Tuning a minibinder against a BIG2 domain-containing protein

The starting design is an 80-residue minibinder that lays its second helix across a BIG2 domain-containing protein from Amycolatopsis, with its third helix alongside.

Target sequence: MNEPVRAATAELRVTYGQFLVRDYDSWVSEDLSPATSNGLVAADSSGAVILTGINTGRVNVTVELLDSAPGSVDLDDWDEVVEVSVDSEDGELIACGLEDSPLEFPFLSHAGPRPYRLRVHARGRDTAPHLNRFDPVEDYKISVWPAPEATETVYKQSDKYGQQVRARRTRP

Starting binder: MSELGKKILEVFKKAAKEVAKKLKTEDEVEVLLYQTKAILYFVYQKPTGTSKKDPREKKKELEEVFKEIEKEVKKVAAAN

Co-folded model of the target and the binder:
Amino acid sequence: MNEPVRAATAELRVTYGQFLVRDYDSWVSEDLSPATSNGLVAADSSGAVILTGINTGRVNVTVELLDSAPGSVDLDDWDEVVEVSVDSEDGELIACGLEDSPLEFPFLSHAGPRPYRLRVHARGRDTAPHLNRFDPVEDYKISVWPAPEATETVYKQSDKYGQQVRARRTRP
Amino acid sequence: MSELGKKILEVFKKAAKEVAKKLKTEDEVEVLLYQTKAILYFVYQKPTGTSKKDPREKKKELEEVFKEIEKEVKKVAAAN
Repeated sequence: MNEPVRAATAELRVTYGQFLVRDYDSWVSEDLSPATSNGLVAADSSGAVILTGINTGRVNVTVELLDSAPGSVDLDDWDEVVEVSVDSEDGELIACGLEDSPLEFPFLSHAGPRPYRLRVHARGRDTAPHLNRFDPVEDYKISVWPAPEATETVYKQSDKYGQQVRARRTRP
Repeated sequence: MSELGKKILEVFKKAAKEVAKKLKTEDEVEVLLYQTKAILYFVYQKPTGTSKKDPREKKKELEEVFKEIEKEVKKVAAAN
């Protein structure tokens, strides 16, 4: 197992059931939220959208910066695990709420402006779905490493929130 | 602040203050503010008429508008 170059955990503000991964001064495409057909995350050149169970409030987010892909996937502690690619044009990739740029996390783009792989892990999204919660009840881990762009990989889909999203987004 | 930003501030501040008069808890105030900022994000993301502002100028104005709204909402909520 690779040791992370850097790791950080903080509460992240979320709104309308989502938070973002994007370069600091960029805008995530509004097309991404509807494109989250796996029920957890979608990404394109503008960044990524990660779906939360709660509508508005705070969640716990751990970011884990790696030099390369982990040798294994941590499935036992997480309800949903999905891997996507993002591009960091400016090398200032952050995890944030909508138009919120907290400085509690390091730049996820630790190897500079280039493509990165994100492995997004989610736990607890069924605890208070669609509610507003400011004491965090949901945990997320985002493992990040530099890598060429690749197609989405789904490792685990076991929460009810994600199942409901997938059922809604399999139709045009 | 642009003329469009001033109009956005006027409309959103008025609406947010009216809602804030009815709020009873700090969490409700935070929900109002978080959701107001999210709506501003979607407003500023879209082209508006002939606007050609680059993303950094839009982000800066969004923050200015939100700060004014936040200040007034917190003032109203504290008076409840």

The site consists mostly of loops. Early in the second helix, binder Val31, Tyr34 and Gln35 gather around target Thr56. Binder Ala38 and Ile39 then meet target Tyr16, while the end of that helix and part of the third surround target Trp27. Salt bridges join binder Glu30, Lys46 and Arg56 to target Arg58, Glu30 and Asp25, respectively.

However plausible they seem, all the structures and binding effects here are computed rather than measured. Each round mutates the current lead, meaning the best design so far, and is judged against it.

Problem 1. Would the variant with leucine in place of Tyr34 bind the target more weakly than the starting design, or more strongly?

Solution. More strongly, the prediction says. On the second helix, leucine keeps the tyrosine's contacts with target Arg13 and Thr56 and also reaches target Glu99 and Phe134. Binder Tyr41 and Lys58 pick up target Leu20 and Trp27, respectively, so the binder may settle more snugly. This variant becomes the current lead.

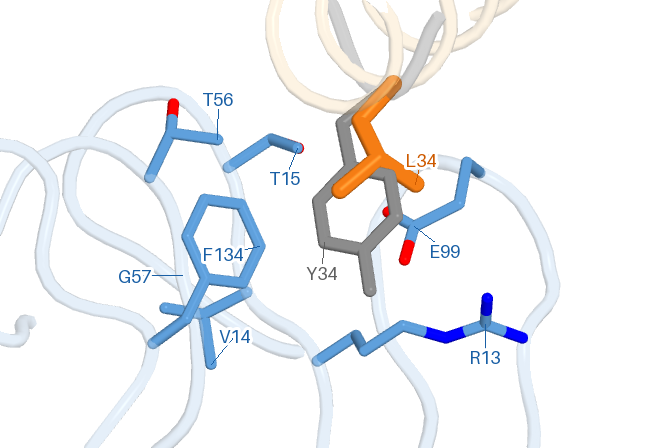
Leucine (orange) in place of Tyr34 (gray), with target residues including Arg13, Thr56, Glu99 and Phe134 in blue. In every panel, a dashed line is a polar contact in that particular model; the discussion ignores those that don't recur across predictions.

Problem 2. Do glutamate in place of Gln35, leucine in place of Phe42 and lysine in place of Gln45 together leave binding better or worse?

Solution. Worse, as modelled. Glu35 retains the hydrogen bonds to target Asn55 and Thr56. Farther along the helix, however, Leu42 loses touch with target Leu98, and binder positions 41 and 45 both lose hydrogen bonds to the backbone of target Val28. No single mutation can be blamed, and none is kept.

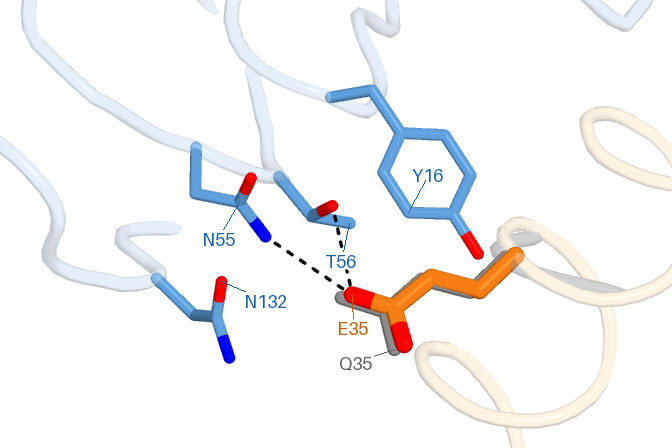
Glutamate in place of Gln35, near target Tyr16, Asn55 and Thr56.

Problem 3. Does the variant with serine in place of Gln35 bind more tightly than the current lead?

Solution. No, predicted binding is much weaker. Glutamine rests against target Tyr16 and hydrogen-bonds to Asn55 and Thr56, whereas serine only grazes target Thr15. Binder Val31 and Ala38 lose packing too. Serine is polar but probably too short to reach the same partners.

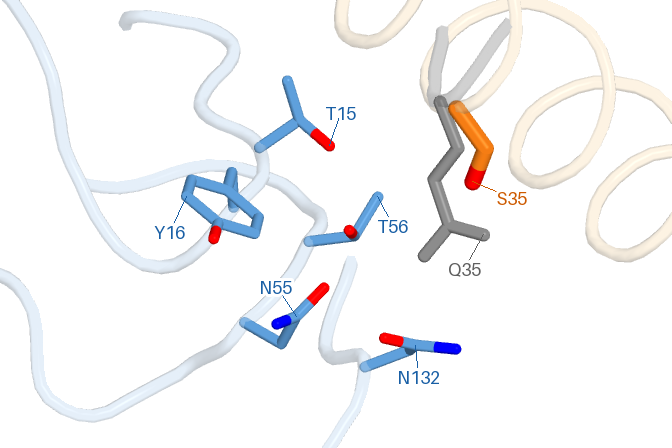
Serine in place of Gln35, near target Thr15, Tyr16, Asn55 and Thr56.

Problem 4. Should methionine in place of Gln35 be avoided?

Solution. Yes, computed binding drops sharply. The variant cannot be placed reliably on the target, so its contacts are unknown. Methionine has roughly glutamine's reach but lacks its amide, which suggests that length alone is not enough.

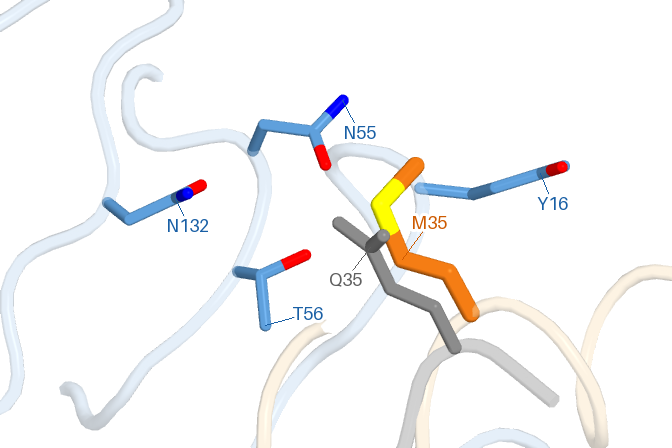
Methionine in place of Gln35, with target Tyr16, Asn55 and Thr56.

Problem 5. Is the variant with tyrosine in place of Val31 a stronger binder than the current lead?

Solution. No, it is expected to be far weaker. Tyrosine touches target Thr56, Asn132 and Phe134, just as valine does. But binder Gln35, one turn away, loses its contact with target Tyr16 and its hydrogen bond to Asn55, and binder Lys37 loses its bond to the backbone of target Glu99. The bulky ring may be nudging the helix out of position.

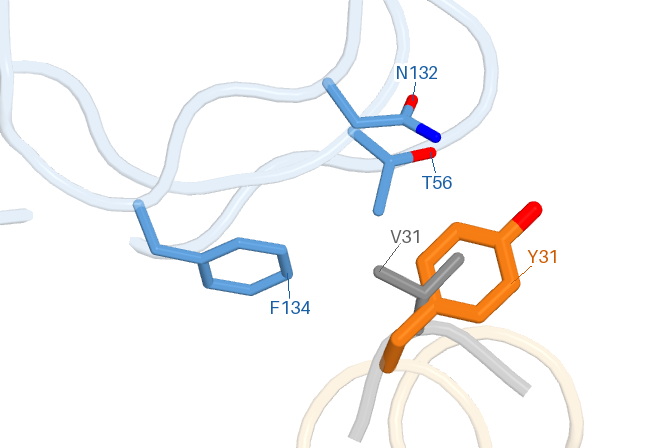
Tyrosine in place of Val31, beside target Thr56, Asn132 and Phe134.

Problem 6. Do tyrosine in place of Leu34, arginine in place of Lys37 and alanine in place of Lys58 make a stronger binder?

Solution. No, they make a weaker one in the prediction. Tyr34 adds a hydrogen bond to target Arg13 but gives up target Glu99 and Phe134, while Arg37 does what lysine did. On the third helix, Ala58 hardly reaches target Trp27. Binder Tyr44 and Pro55 also lose interactions with that tryptophan, and binder Lys59 loses a salt bridge to target Asp100. A looser hold there may contribute, though the mutations are not separated. The current lead stands.

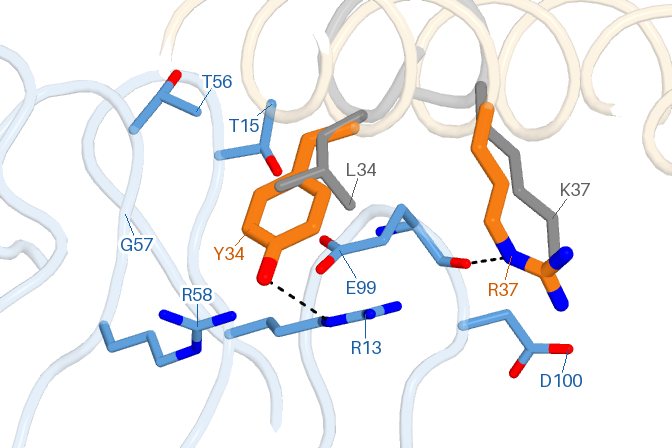
Tyrosine in place of Leu34 and arginine in place of Lys37, near target Arg13, Thr56 and Glu99.

Problem 7. Would phenylalanine in place of Gln35 make binding weaker or stronger?

Solution. Much weaker, by the calculation, which yields no trustworthy bound arrangement. A large nonpolar ring cannot reproduce glutamine's hydrogen bonds to target Asn55 and Thr56, and it may also crowd that loop.

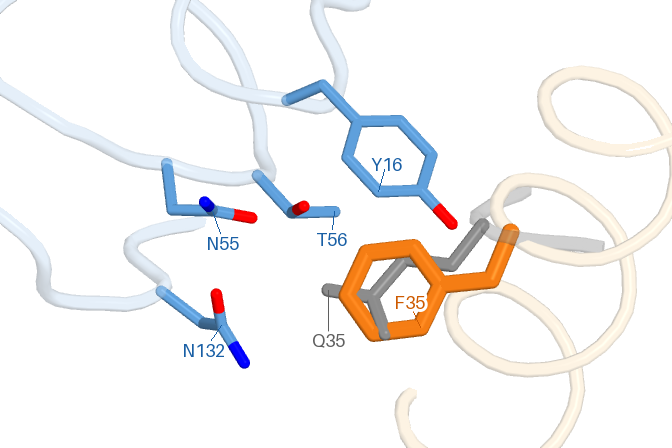
Phenylalanine in place of Gln35, with target Tyr16, Asn55 and Thr56.

Problem 8. Does methionine in place of Leu62 leave binding better or worse than in the current lead?

Solution. Worse, as computed. Either side chain reaches from the third helix to target Trp27, and binder Lys59 even gains a contact with target Asp100. The contacts do not explain the decline. Leu62 stays.

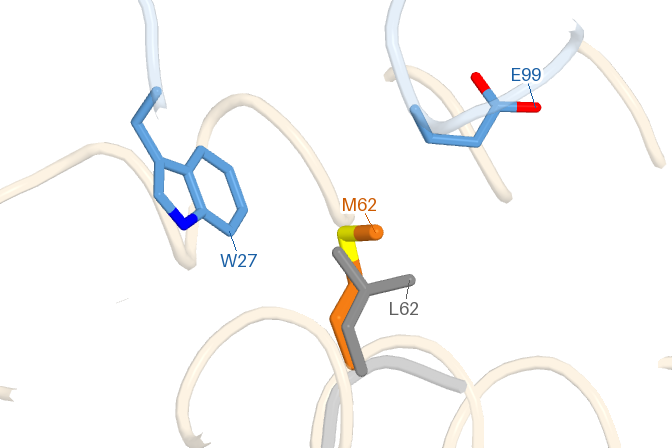
Methionine in place of Leu62, with target Trp27 and Glu99.

Problem 9. With phenylalanine in place of Ala38, does the binder hold the target more tightly?

Solution. No, modelled binding is far weaker. In the middle of the second helix, both side chains meet target Tyr16 and Leu98, but the neighbours suffer. Binder Leu34 parts from target Arg13, binder Ile39 parts from target Tyr16, and binder Lys37 loses its hydrogen bond to target Glu99. Alanine's small size probably lets the helix lie close.

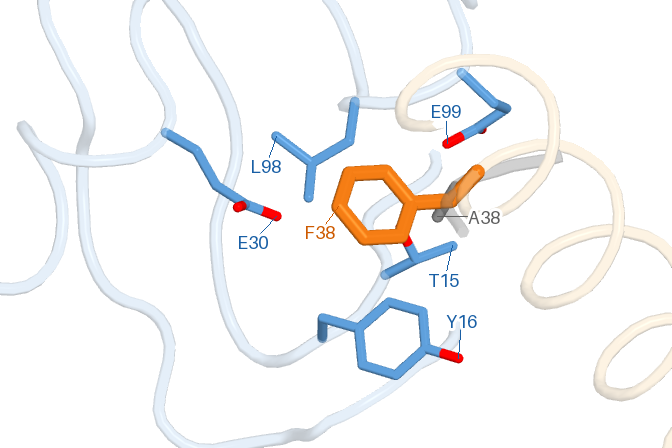
Phenylalanine in place of Ala38, near target Tyr16, Leu98 and Glu99.

Problem 10. Should the combination of tyrosine in place of Leu34, aspartate in place of Ile39 and arginine in place of Lys46 be avoided?

Solution. No, it boosts predicted binding. Tyr34 now hydrogen-bonds to target Arg13 and Arg58 while lying against Thr56, Gly57 and Phe134. Asp39 keeps isoleucine's contact with target Tyr16 and adds a hydrogen bond, a natural role for a carboxylate beside a tyrosine. In the binder's loop, Arg46 preserves the salt bridge to target Glu30.

The new bonds may outweigh the losses, which include the salt bridge from binder Glu30 to target Arg58 and some contacts of binder Tyr41. Credit belongs to the set, and all three mutations pass into the current lead.

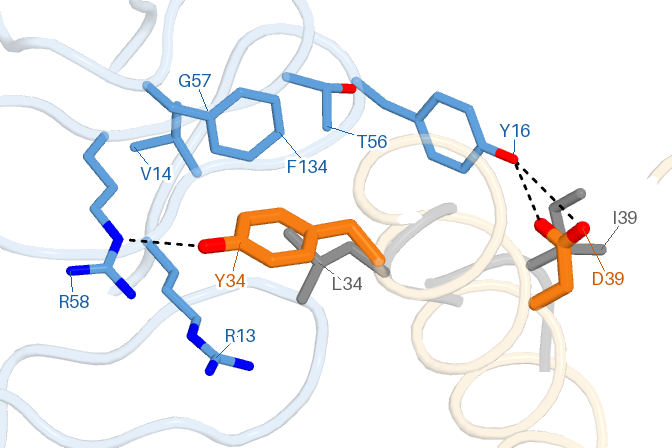
Tyrosine in place of Leu34 and aspartate in place of Ile39, near target Arg13, Tyr16 and Arg58.

Problem 11. Is the variant with only glutamate in place of Gln35 a stronger binder than the current lead?

Solution. No, it is predicted to be much weaker, and its position on the target is uncertain. Glutamate has nearly glutamine's shape, but its charged side chain cannot donate a hydrogen bond and is costly to remove from water. Either difference could matter beside target Asn55 and Thr56.

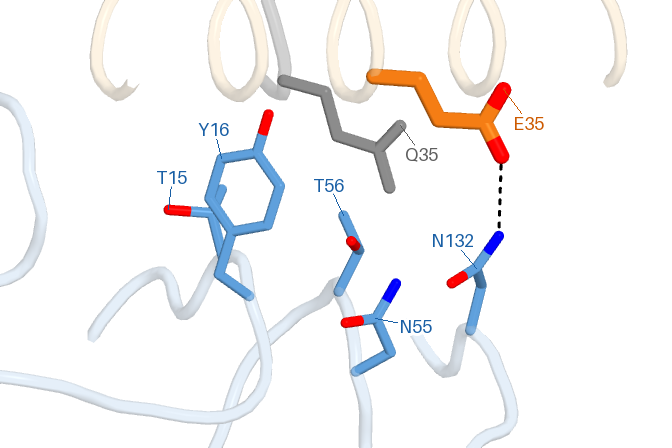
Glutamate in place of Gln35, with target Thr15, Tyr16, Asn55 and Thr56.

Problem 12. Does phenylalanine in place of Val31 give a stronger binder?

Solution. No, it gives a far weaker one as modelled, with no dependable structure to inspect. Together with the tyrosine in round 5, this suggests that valine's niche among target Thr56, Asn132 and Phe134 is too tight for an aromatic ring.

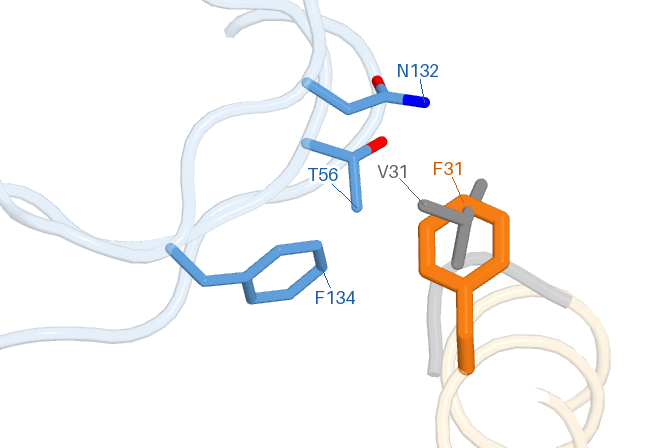
Phenylalanine in place of Val31, with target Thr56, Asn132 and Phe134.

Problem 13. Would glutamate in place of Gln35, lysine in place of Thr50 and valine in place of Ala77 weaken binding or strengthen it?

Solution. They are expected to weaken it greatly. Glu35 bonds to target Tyr16 through its own backbone but loses the hydrogen bonds to target Asn55 and Thr56. Binder positions 50, in the loop, and 77, on the third helix, make no lasting target contact before or after. Given round 11, glutamate is the likely cause.

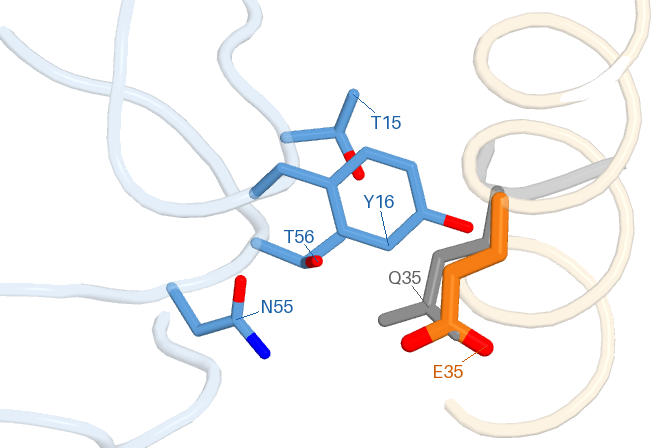
Glutamate in place of Gln35, beside target Thr15, Tyr16, Asn55 and Thr56.

Problem 14. Does isoleucine in place of Tyr44 leave binding better or worse?

Solution. Far worse in the prediction, which cannot settle on how the variant sits. Tyr44, late in the second helix, only brushes target Trp27 in the current lead, so direct contacts do not account for so large a loss. It may help support the binder's own shape.

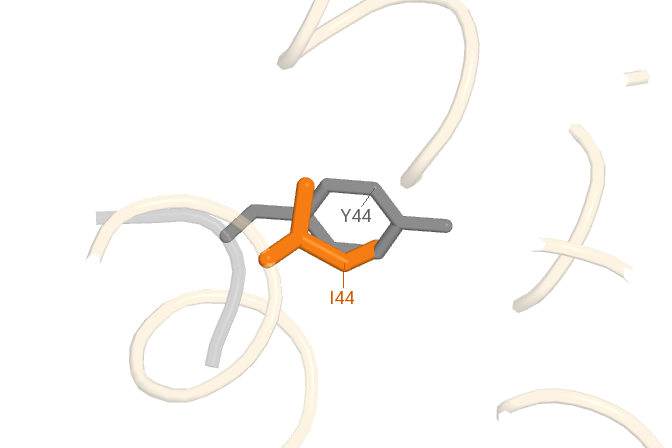
Isoleucine in place of Tyr44, with the variant overlaid on the current lead's pose and no target residue near enough to show.

Problem 15. Does the variant with tryptophan in place of Ser51 bind more tightly than the current lead?

Solution. No, computed binding is much weaker. Neither residue at this loop position engages the target consistently, yet binder Arg46 loses its salt bridge to target Glu30, and binder Pro55 leaves target Trp27. The large side chain may reshape the loop between the two contacting helices.

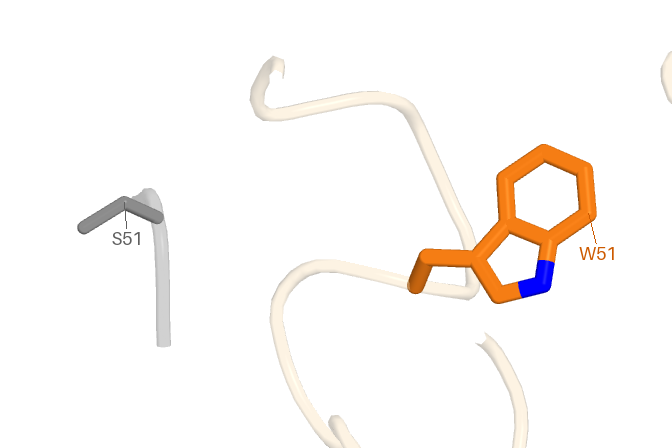
Tryptophan in place of Ser51, with the earlier binder overlaid on the new pose and no target residue near enough to show.

Problem 16. Should the combination of aspartate in place of Gln35, glycine in place of Tyr41 and glutamine in place of Tyr44 be avoided?

Solution. Yes, predicted binding falls steeply, and no credible complex emerges. Aspartate shortens position 35 and makes it charged. Glycine removes a ring that meets target Trp27 and Asp100, and it tends to destabilize helices. Position 44 is already sensitive in round 14. Any of these could contribute, and the current lead is unchanged.

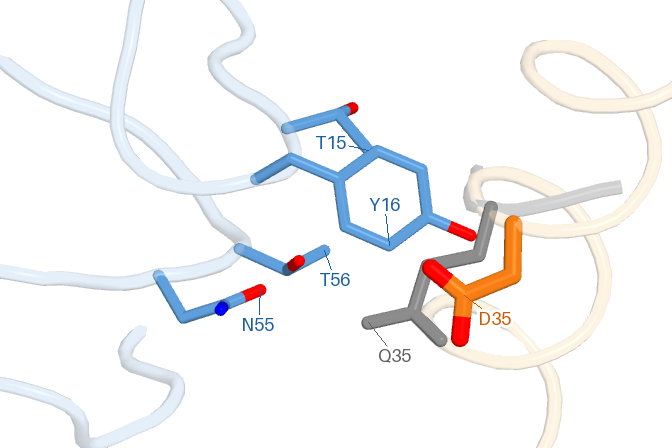
Aspartate in place of Gln35, with the variant overlaid on the current lead's pose beside target Thr15, Tyr16, Asn55 and Thr56.

Problem 17. Is the variant with arginine in place of Pro55 a stronger binder than the current lead?

Solution. Yes, it is modelled as stronger. Near the start of the third helix, proline touches only target Trp27. Arginine keeps that contact, lies along target Asp25 and hydrogen-bonds to its backbone, while binder Lys52 gains a salt bridge to target Glu92. A long, positive side chain seems to suit this acidic patch. Arg55 is carried forward.

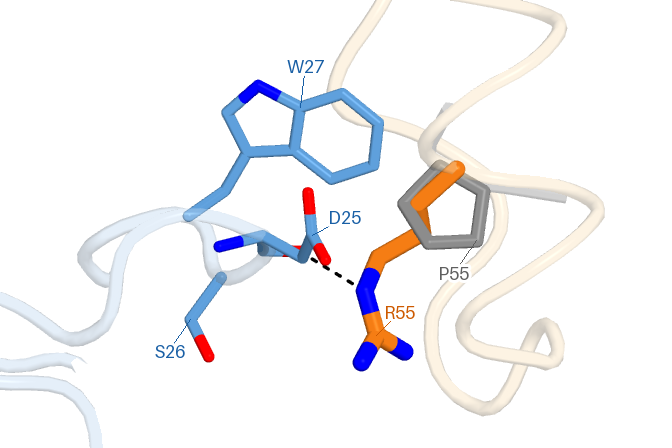
Arginine in place of Pro55, beside target Asp25, Ser26 and Trp27.

Problem 18. Does serine in place of Tyr34 give a stronger binder?

Solution. No, it is predicted to bind about as well. Serine keeps a hydrogen bond to target Arg13 but gives up the ring's packing and the bond to target Arg58. A new salt bridge from binder Glu30 to target Arg13 may compensate, a reminder that a well-connected residue need not be indispensable. The current lead keeps Tyr34.

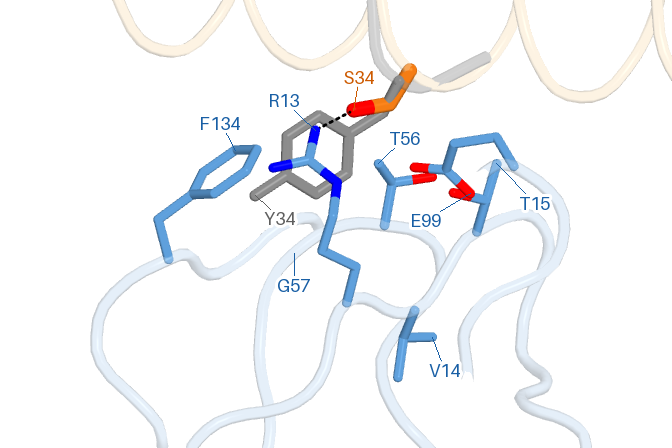
Serine in place of Tyr34, near target Arg13, Thr56 and Phe134.

The best design overall comes from round 17, and its predicted binding is far better than that of the start, with a confidently modelled interface. It carries aspartate in place of Ile39, arginine in place of Lys46 and arginine in place of Pro55, with position 34 back at tyrosine.

Final binder: MSELGKKILEVFKKAAKEVAKKLKTEDEVEVLLYQTKADLYFVYQRPTGTSKKDRREKKKELEEVFKEIEKEVKKVAAAN

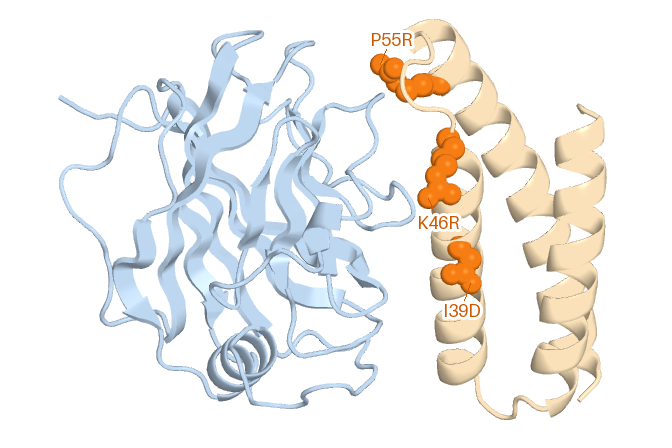
The whole final complex, with the target pale blue, the binder pale orange and the changed side chains Asp39, Arg46 and Arg55 as orange spheres.

Against this target, the predictions favor a second helix that lies close, with glutamine at binder position 35 offering a neutral amide to target Asn55 and Thr56. They favor compact side chains on either side: valine at 31 against target Thr56, Asn132 and Phe134, and alanine at 38 against target Tyr16 and Leu98. Binder position 34 is more forgiving, accepting leucine, tyrosine or serine depending on the surrounding sequence.

Around that core, they favor binder Asp39 bonding to target Tyr16 and binder Arg46 pairing with target Glu30, though these are supported only as part of a set. On the third helix, they favor arginine at 55 beside target Asp25 and Trp27, and leucine over methionine at 62. The changes to avoid in the binder are replacing Gln35, putting aromatic rings at 31 or 38, and introducing isoleucine at 44 or tryptophan at 51, positions that matter to predicted binding despite having little or no contact with the target.